Q: What is the target, and where on it does the binder sit?

A: It is a bacterial protein, or one domain of it, from the polyketide cyclase/dehydrase and lipid transport family. The site spans strands, helices and loops and is rich in phenylalanine and leucine. All structures and binding effects here are computed, not measured.

Q: The target sequence is: MSVILSTAIDIQAPASDVWAVLTDFPTYGEWSTFSKVDGIATMGSKLAMRMPGFNFGSTVTTVRPNEELEWSAQLFNAGVFNGAHTFTLTSNPDGTTRLTNTETFSGWLLRPFEGFFKHGKGSDGGGYASFNQALKKRVEAKVN

The starting minibinder, of 64 residues, is: DRLEREVRAVETAAREFEKGNPEAVTVLILVAASPRAREILAAMRERGSDPRFVELFERVVRAA

In silico complex, binder last:
């Protein structure tokens, strides 16, 4: 089973400003309310994703400065479960940035969630909208 | 206290799942695949967790 969810938002700042906030994992707790991230944004590094009461590991799988950051969590192999979270920054002609926020799920452990992705609240890909808004808010506040 | 934190984590993930947050799926799968999953499920029942959260987590535990 494979699922791709993608959302986008325009941020009134250059890609370098967005990247600076996106990769500053120690400050996530100040603006991101779902998970905190311990680690560094370097290729192959291991991140600790910190939730209230539960921590899990992920691996940084792509770092292209000012363009793309990806991390993934995997259980055994991608046939069982993999969740890759990819952030893509594209410069708009006016100097602002389009953030694309994509989650790619794979594996047979997704079967209990088919209704959620197909017909439920997760089917519109909008579940990441609050993260995008929080990042936008944080980046744009720092311009001041 | 470890078990209580784990129950709270599953309840939080289930609540986020009901809001439509896909990140909750990763959490639910990873906890359900852990060796503590059935102990956590039993503790949720004992403390009277929301039946919808119990049913969701049990469904994932069965798949794992």
């Amino acid at each position: 089973m494979s699922v791709i969810l993608s959302t986008a938002i325009d941020i009134q700042a250059p890609a370098s400003d967005v990247w600076a906030v996106l990769t500053d994992f120690p400050t996530y707790g100040e603006w991101s309310t779902f998970s905190k991230v311990d680690g560094i944004a370097t290729m192959g590094s291991k991140l600790a994703m910190r939730m209230p009461g539960f921590n899990f590991g992920s691996t940084v799988t792509t770092v292209r400065p000012n363009e793309e950051l990806e991390w993934s969590a995997q259980l055994f192999n991608a046939g069982v479960f993999n969740g890759a979270h990819t952030f893509t920054l594209t410069s708009n002609p006016d100097g602002t940035t389009r953030l694309t926020n994509t989650e790619t799920f794979s594996g047979w452990l997704l079967r209990p969630f088919e209704g959620f992705f197909k017909h439920g609240k997760g089917s519109d890909g909008g579940g990441y909208a609050s993260f995008n808004q929080a990042l936008k808010k944080r980046v744009e506040a720092k311009v001041n | 206290d470890r078990l209580e934190r784990e129950v709270r984590a599953v309840e939080t993930a289930a609540r986020e799942f009901e809001k439509g947050n896909p990140e909750a799926v990763t959490v639910l799968i990873l906890v359900a695949a852990s060796p503590r999953a059935r102990e956590i499920l039993a503790a949720m029942r004992e403390r009277g967790s929301d039946p919808r959260f119990v049913e969701l987590f049990e469904r994932v535990v069965r798949a794992a």

Each mutant is compared with the template, the best design so far. Does I29T bind more tightly or more loosely?

A: Ile29, in binder helix 2, touches target Phe81, Leu109 and Phe113. The mutant is predicted to bind about as well. Threonine loses only Phe113, a contact that seems dispensable here.

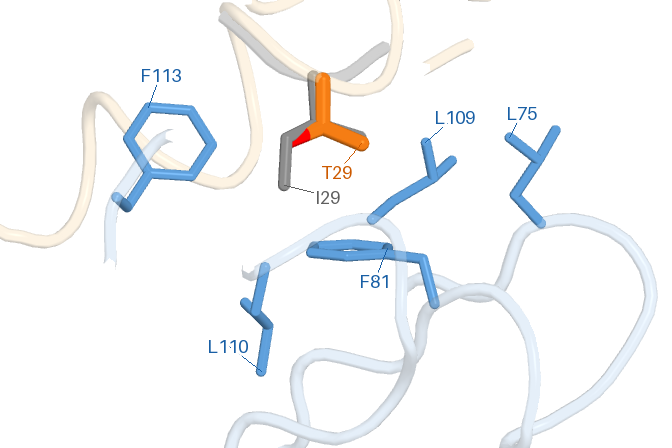
I29T, with the old side chain gray, the new one orange, and target residues including Phe81, Leu109 and Phe113 blue. The close-ups each come from a single predicted structure, whose polar contacts are dashed; the text counts only contacts that most of the models share.

Q: Would T26A make the binder better?

A: Thr26, in helix 2, rests against target Phe56 and Phe81. Probably not; predicted binding looks unchanged. Alanine meets target Phe105 instead, and new contacts from neighbouring binder residues may compensate.

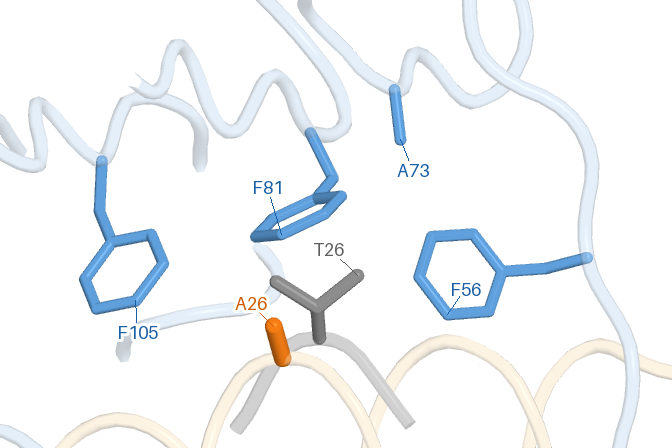
T26A with target Phe56, Phe81 and Phe105.

Q: Characterise the outcome of E16V.

A: Glu16, in helix 1, only grazes target Phe34. Computed binding is unchanged. Valine finds no steady partner, suggesting that this position contributes little in this template.

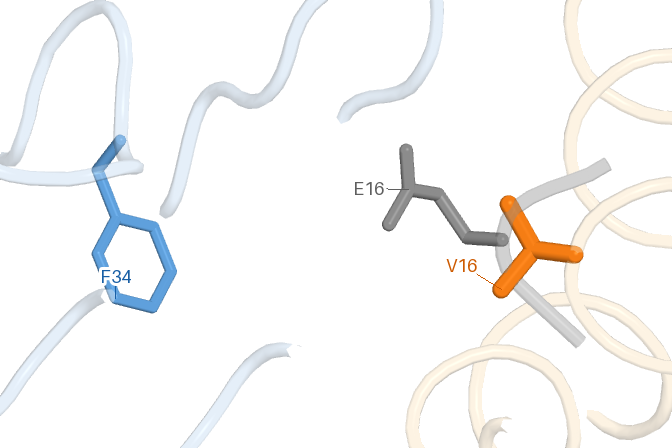
E16V with target Phe34.

Q: Is E16D tighter or looser?

A: It shortens that same glutamate near target Phe34. Neither, by prediction. Aspartate keeps the charge without a lasting contact, and there is apparently little to lose.

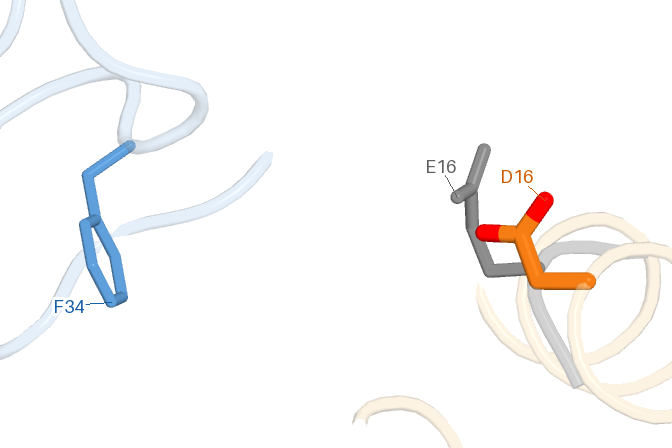
E16D with target Phe34.

Q: Would N21F help?

A: Asn21, in a binder loop, brushes target Phe34, Phe116 and Gly127. Probably not; modelled binding looks the same. The ring lies against target Gly126 and seems to miss the aromatic side chains.

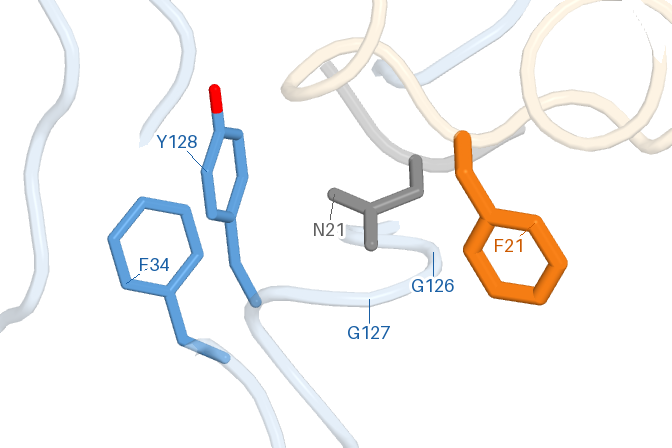
N21F with target Phe34, Gly126 and Gly127.

Q: What is the outcome of A33Y?

A: Ala33, in helix 2, touches target Leu75. Predicted binding is impaired. Tyrosine adds target Phe76 and Leu109, while binder Val25 loses target Phe105. The bulky ring may shift how the helix sits.

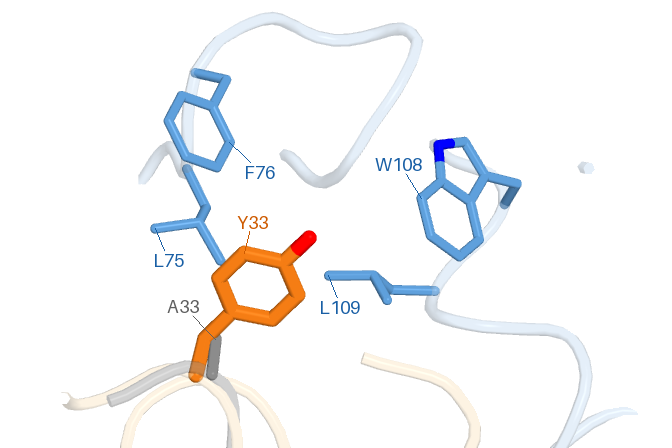
A33Y with target Leu75, Phe76 and Leu109.

Q: Does A24L tighten or loosen binding?

A: Ala24, in helix 2, has no stable target contact. Expected affinity is about the same. Leucine reaches target Met51 as binder Val27 lets go of it, so this and other exchanges may cancel out.

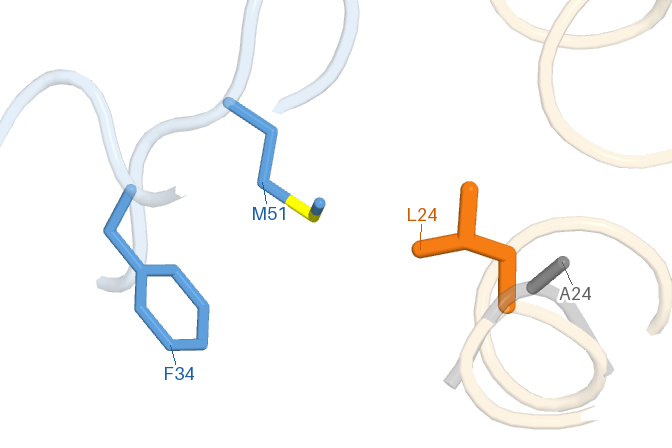
A24L with target Phe34 and Met51.

Q: Would A9S be an improvement?

A: Ala9, in helix 1, lies against target Gly53. Probably not; the prediction looks unchanged. Serine also touches target Phe54, perhaps too small an addition to matter.

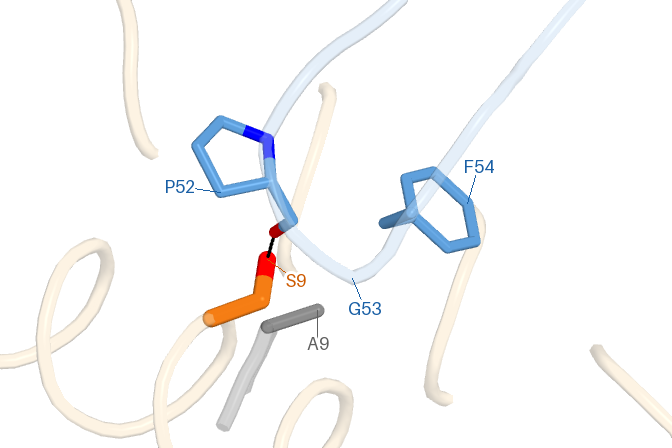
A9S with target Gly53 and Phe54.

Q: Characterise T26E.

A: The template's Thr26 contacts target Phe56 and Phe81. Modelled binding is unchanged. Glutamate meets target Phe81 and Phe105 but approaches the like charge of Glu103. A new contact between binder Leu30 and target Leu75 may offset any repulsion.

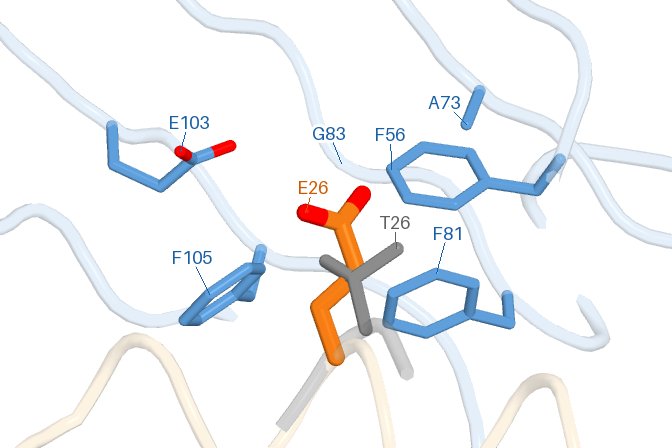
T26E with target Phe81, Glu103 and Phe105.

Q: Does V25N bind more tightly or more loosely?

A: Val25, in helix 2, nestles among target Phe105, Phe113, Phe116 and Phe117. Far more loosely, the prediction says. The binder cannot be placed reliably, so its new contacts are unknown. A polar amide probably suits this oily pocket poorly, shedding water without finding hydrogen-bond partners.

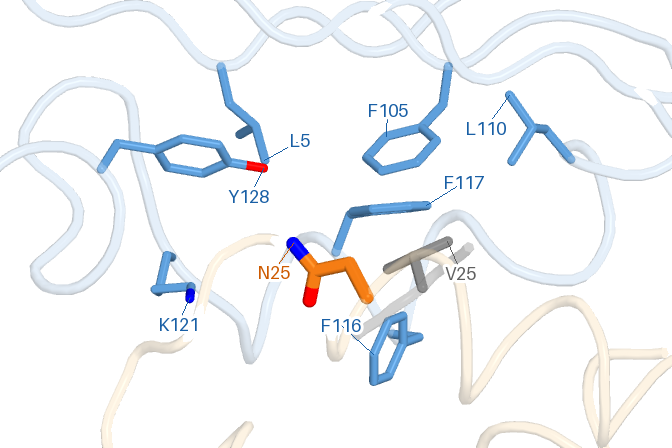
V25N with target Phe105, Phe116 and Phe117.

Q: Would E23H make the binder better?

A: Glu23, in helix 2, touches target Phe34 and Tyr128. Probably, yes; predicted binding improves, and this mutant becomes the template. Histidine keeps both and adds target Met51, and a largely neutral ring plausibly suits these neighbours better than a carboxylate. Elsewhere, binder Thr12 gains target Phe54, while binder Ala9, Val27 and Leu30 lose some packing.

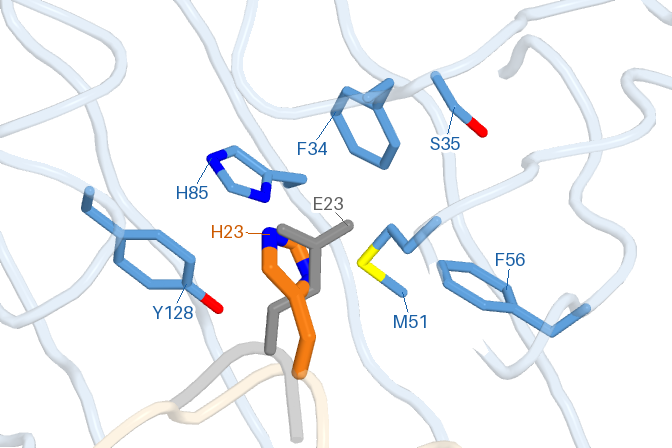
E23H with target Phe34, Met51 and Tyr128.

Q: What is the outcome of A33F on this template?

A: Binder Ala33 sits against target Leu75. Computed binding is impaired. Phenylalanine adds target Phe76 but fares as tyrosine does, which points to bulk, rather than the hydroxyl, as the problem.

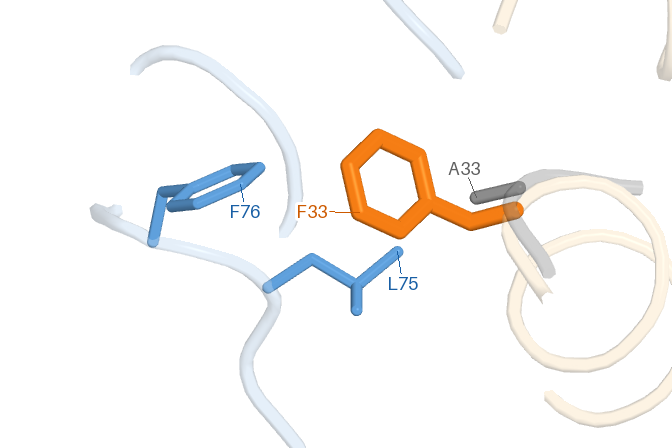
A33F with target Leu75 and Phe76.

Q: Is I29T tighter or looser now?

A: Binder Ile29 still touches target Phe81, Leu109 and Phe113. Neither; it is expected to bind about as well. Threonine again loses Phe113, and its remaining packing apparently suffices.

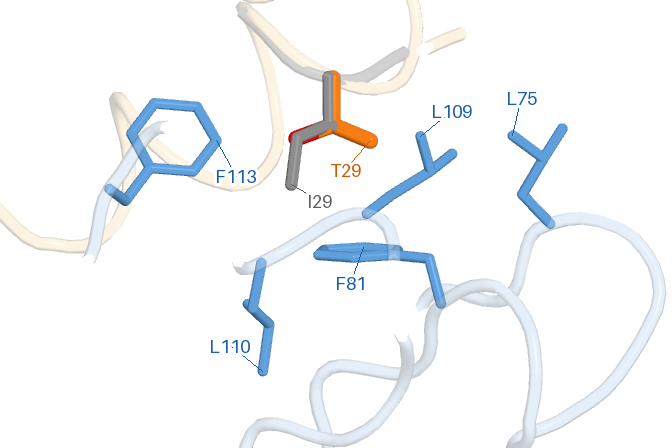
I29T with target Phe81, Leu109 and Phe113.

Q: Would A9R help?

A: Binder Ala9 now only skims target Gly53 and Phe54. Probably not; modelled affinity looks unchanged. Arginine lies against Phe54 and hydrogen-bonds to target Asn55, including its backbone. The cost of immobilising and desolvating a long side chain may cancel that gain.

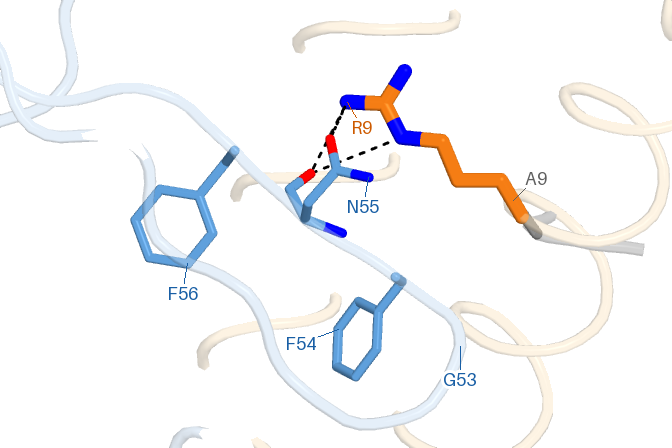
A9R with target Gly53, Phe54 and Asn55.

Q: Characterise L30F.

A: Leu30, in helix 2, lightly contacts target Phe56 and Leu75. Predicted binding is unchanged. The ring engages target Phe54, Phe56, Gln74, Leu75 and Phe81, but binder Pro22 loses target Leu5 and Phe105. Packing seems to be redistributed with no net benefit.

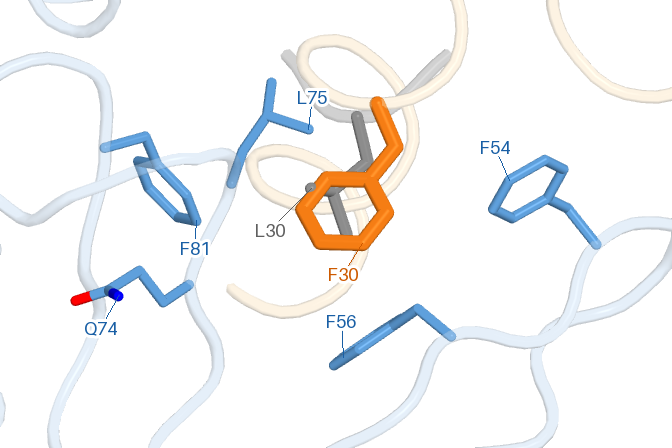
L30F with target Phe54, Phe56, Gln74, Leu75 and Phe81.

Q: Does V25I tighten or loosen binding?

A: In this template, Val25 touches target Phe113 and Phe117. Neither, as computed. Isoleucine also reaches target Phe105 and Phe116, so the pocket appears to accept extra hydrocarbon without rewarding it.

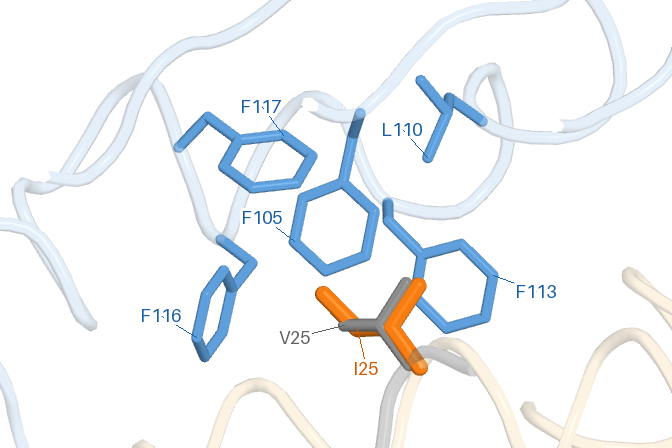
V25I with target Phe105, Phe113, Phe116 and Phe117.

Q: Would E16D improve this template?

A: Binder Glu16 now rests on target Phe54. Probably not; predicted binding looks far worse. Aspartate holds no steady contact, and despite gains elsewhere, binder Thr12, Pro22 and His23 lose target Phe54, Phe105 and Phe34, respectively. The same substitution is neutral in the starting design, so glutamate's reach may matter only once it meets Phe54.

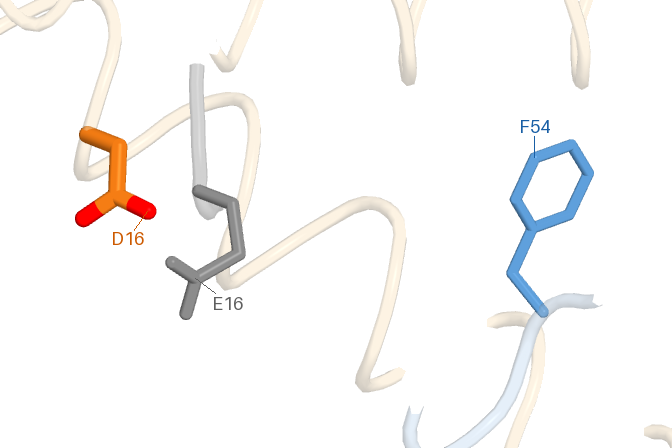
E16D with target Phe54.

Q: What is the outcome of F17L?

A: Phe17, in helix 1, leans on target Phe113 and Phe116. Predicted binding is greatly improved, and the substitution is kept. Leucine retains both partners, while binder Val60 gains target Pro112 and binder Pro22 loses target Gly122. The smaller side chain may let the surfaces settle together, though the contacts alone do not explain so large a gain.

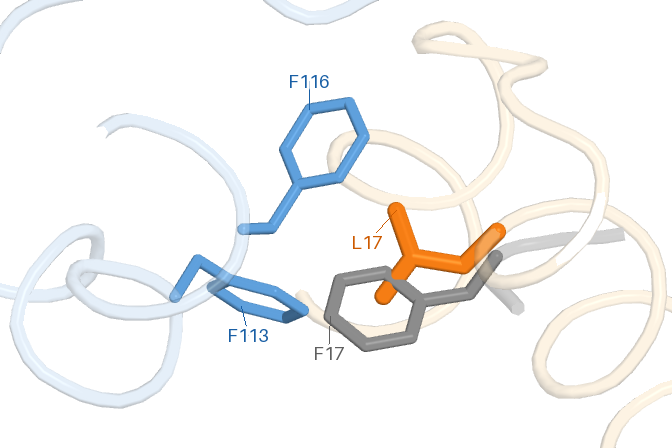
F17L with target Phe113 and Phe116.

Q: Which design is best overall?

A: The one carrying E23H and F17L, predicted to bind far better than the start, with a confidently modelled interface. Its sequence is: DRLEREVRAVETAARELEKGNPHAVTVLILVAASPRAREILAAMRERGSDPRFVELFERVVRAA

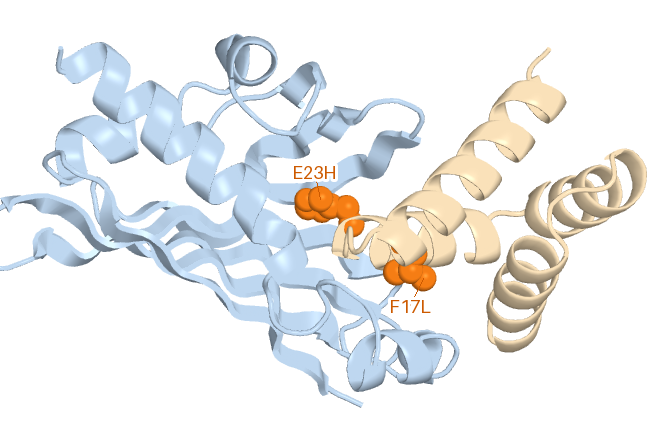
The final complex, with the target pale blue, the binder pale orange, and the E23H and F17L side chains as orange spheres.

Q: What does this target want from a binder?

A: The predictions favor a mostly nonpolar face on helix 2, where Pro22, Val25, Thr26, Val27, Leu28 and Ile29 meet the target's aromatic residues, supported by Val60 in helix 4. Binder position 25 suits valine or isoleucine, 23 prefers histidine to glutamate, and 33 does best as alanine among those tried. On helix 1, they favor leucine over phenylalanine at 17, and glutamate at 16, which joins Thr12 and Ala13 against target Phe54.

They disfavor asparagine at binder position 25, aromatic bulk at 33, and aspartate at 16 once His23 is present. Positions 9, 21, 24, 26, 29 and 30 tolerate the substitutions tried without benefit, so extra contacts alone are no reason to expect tighter binding.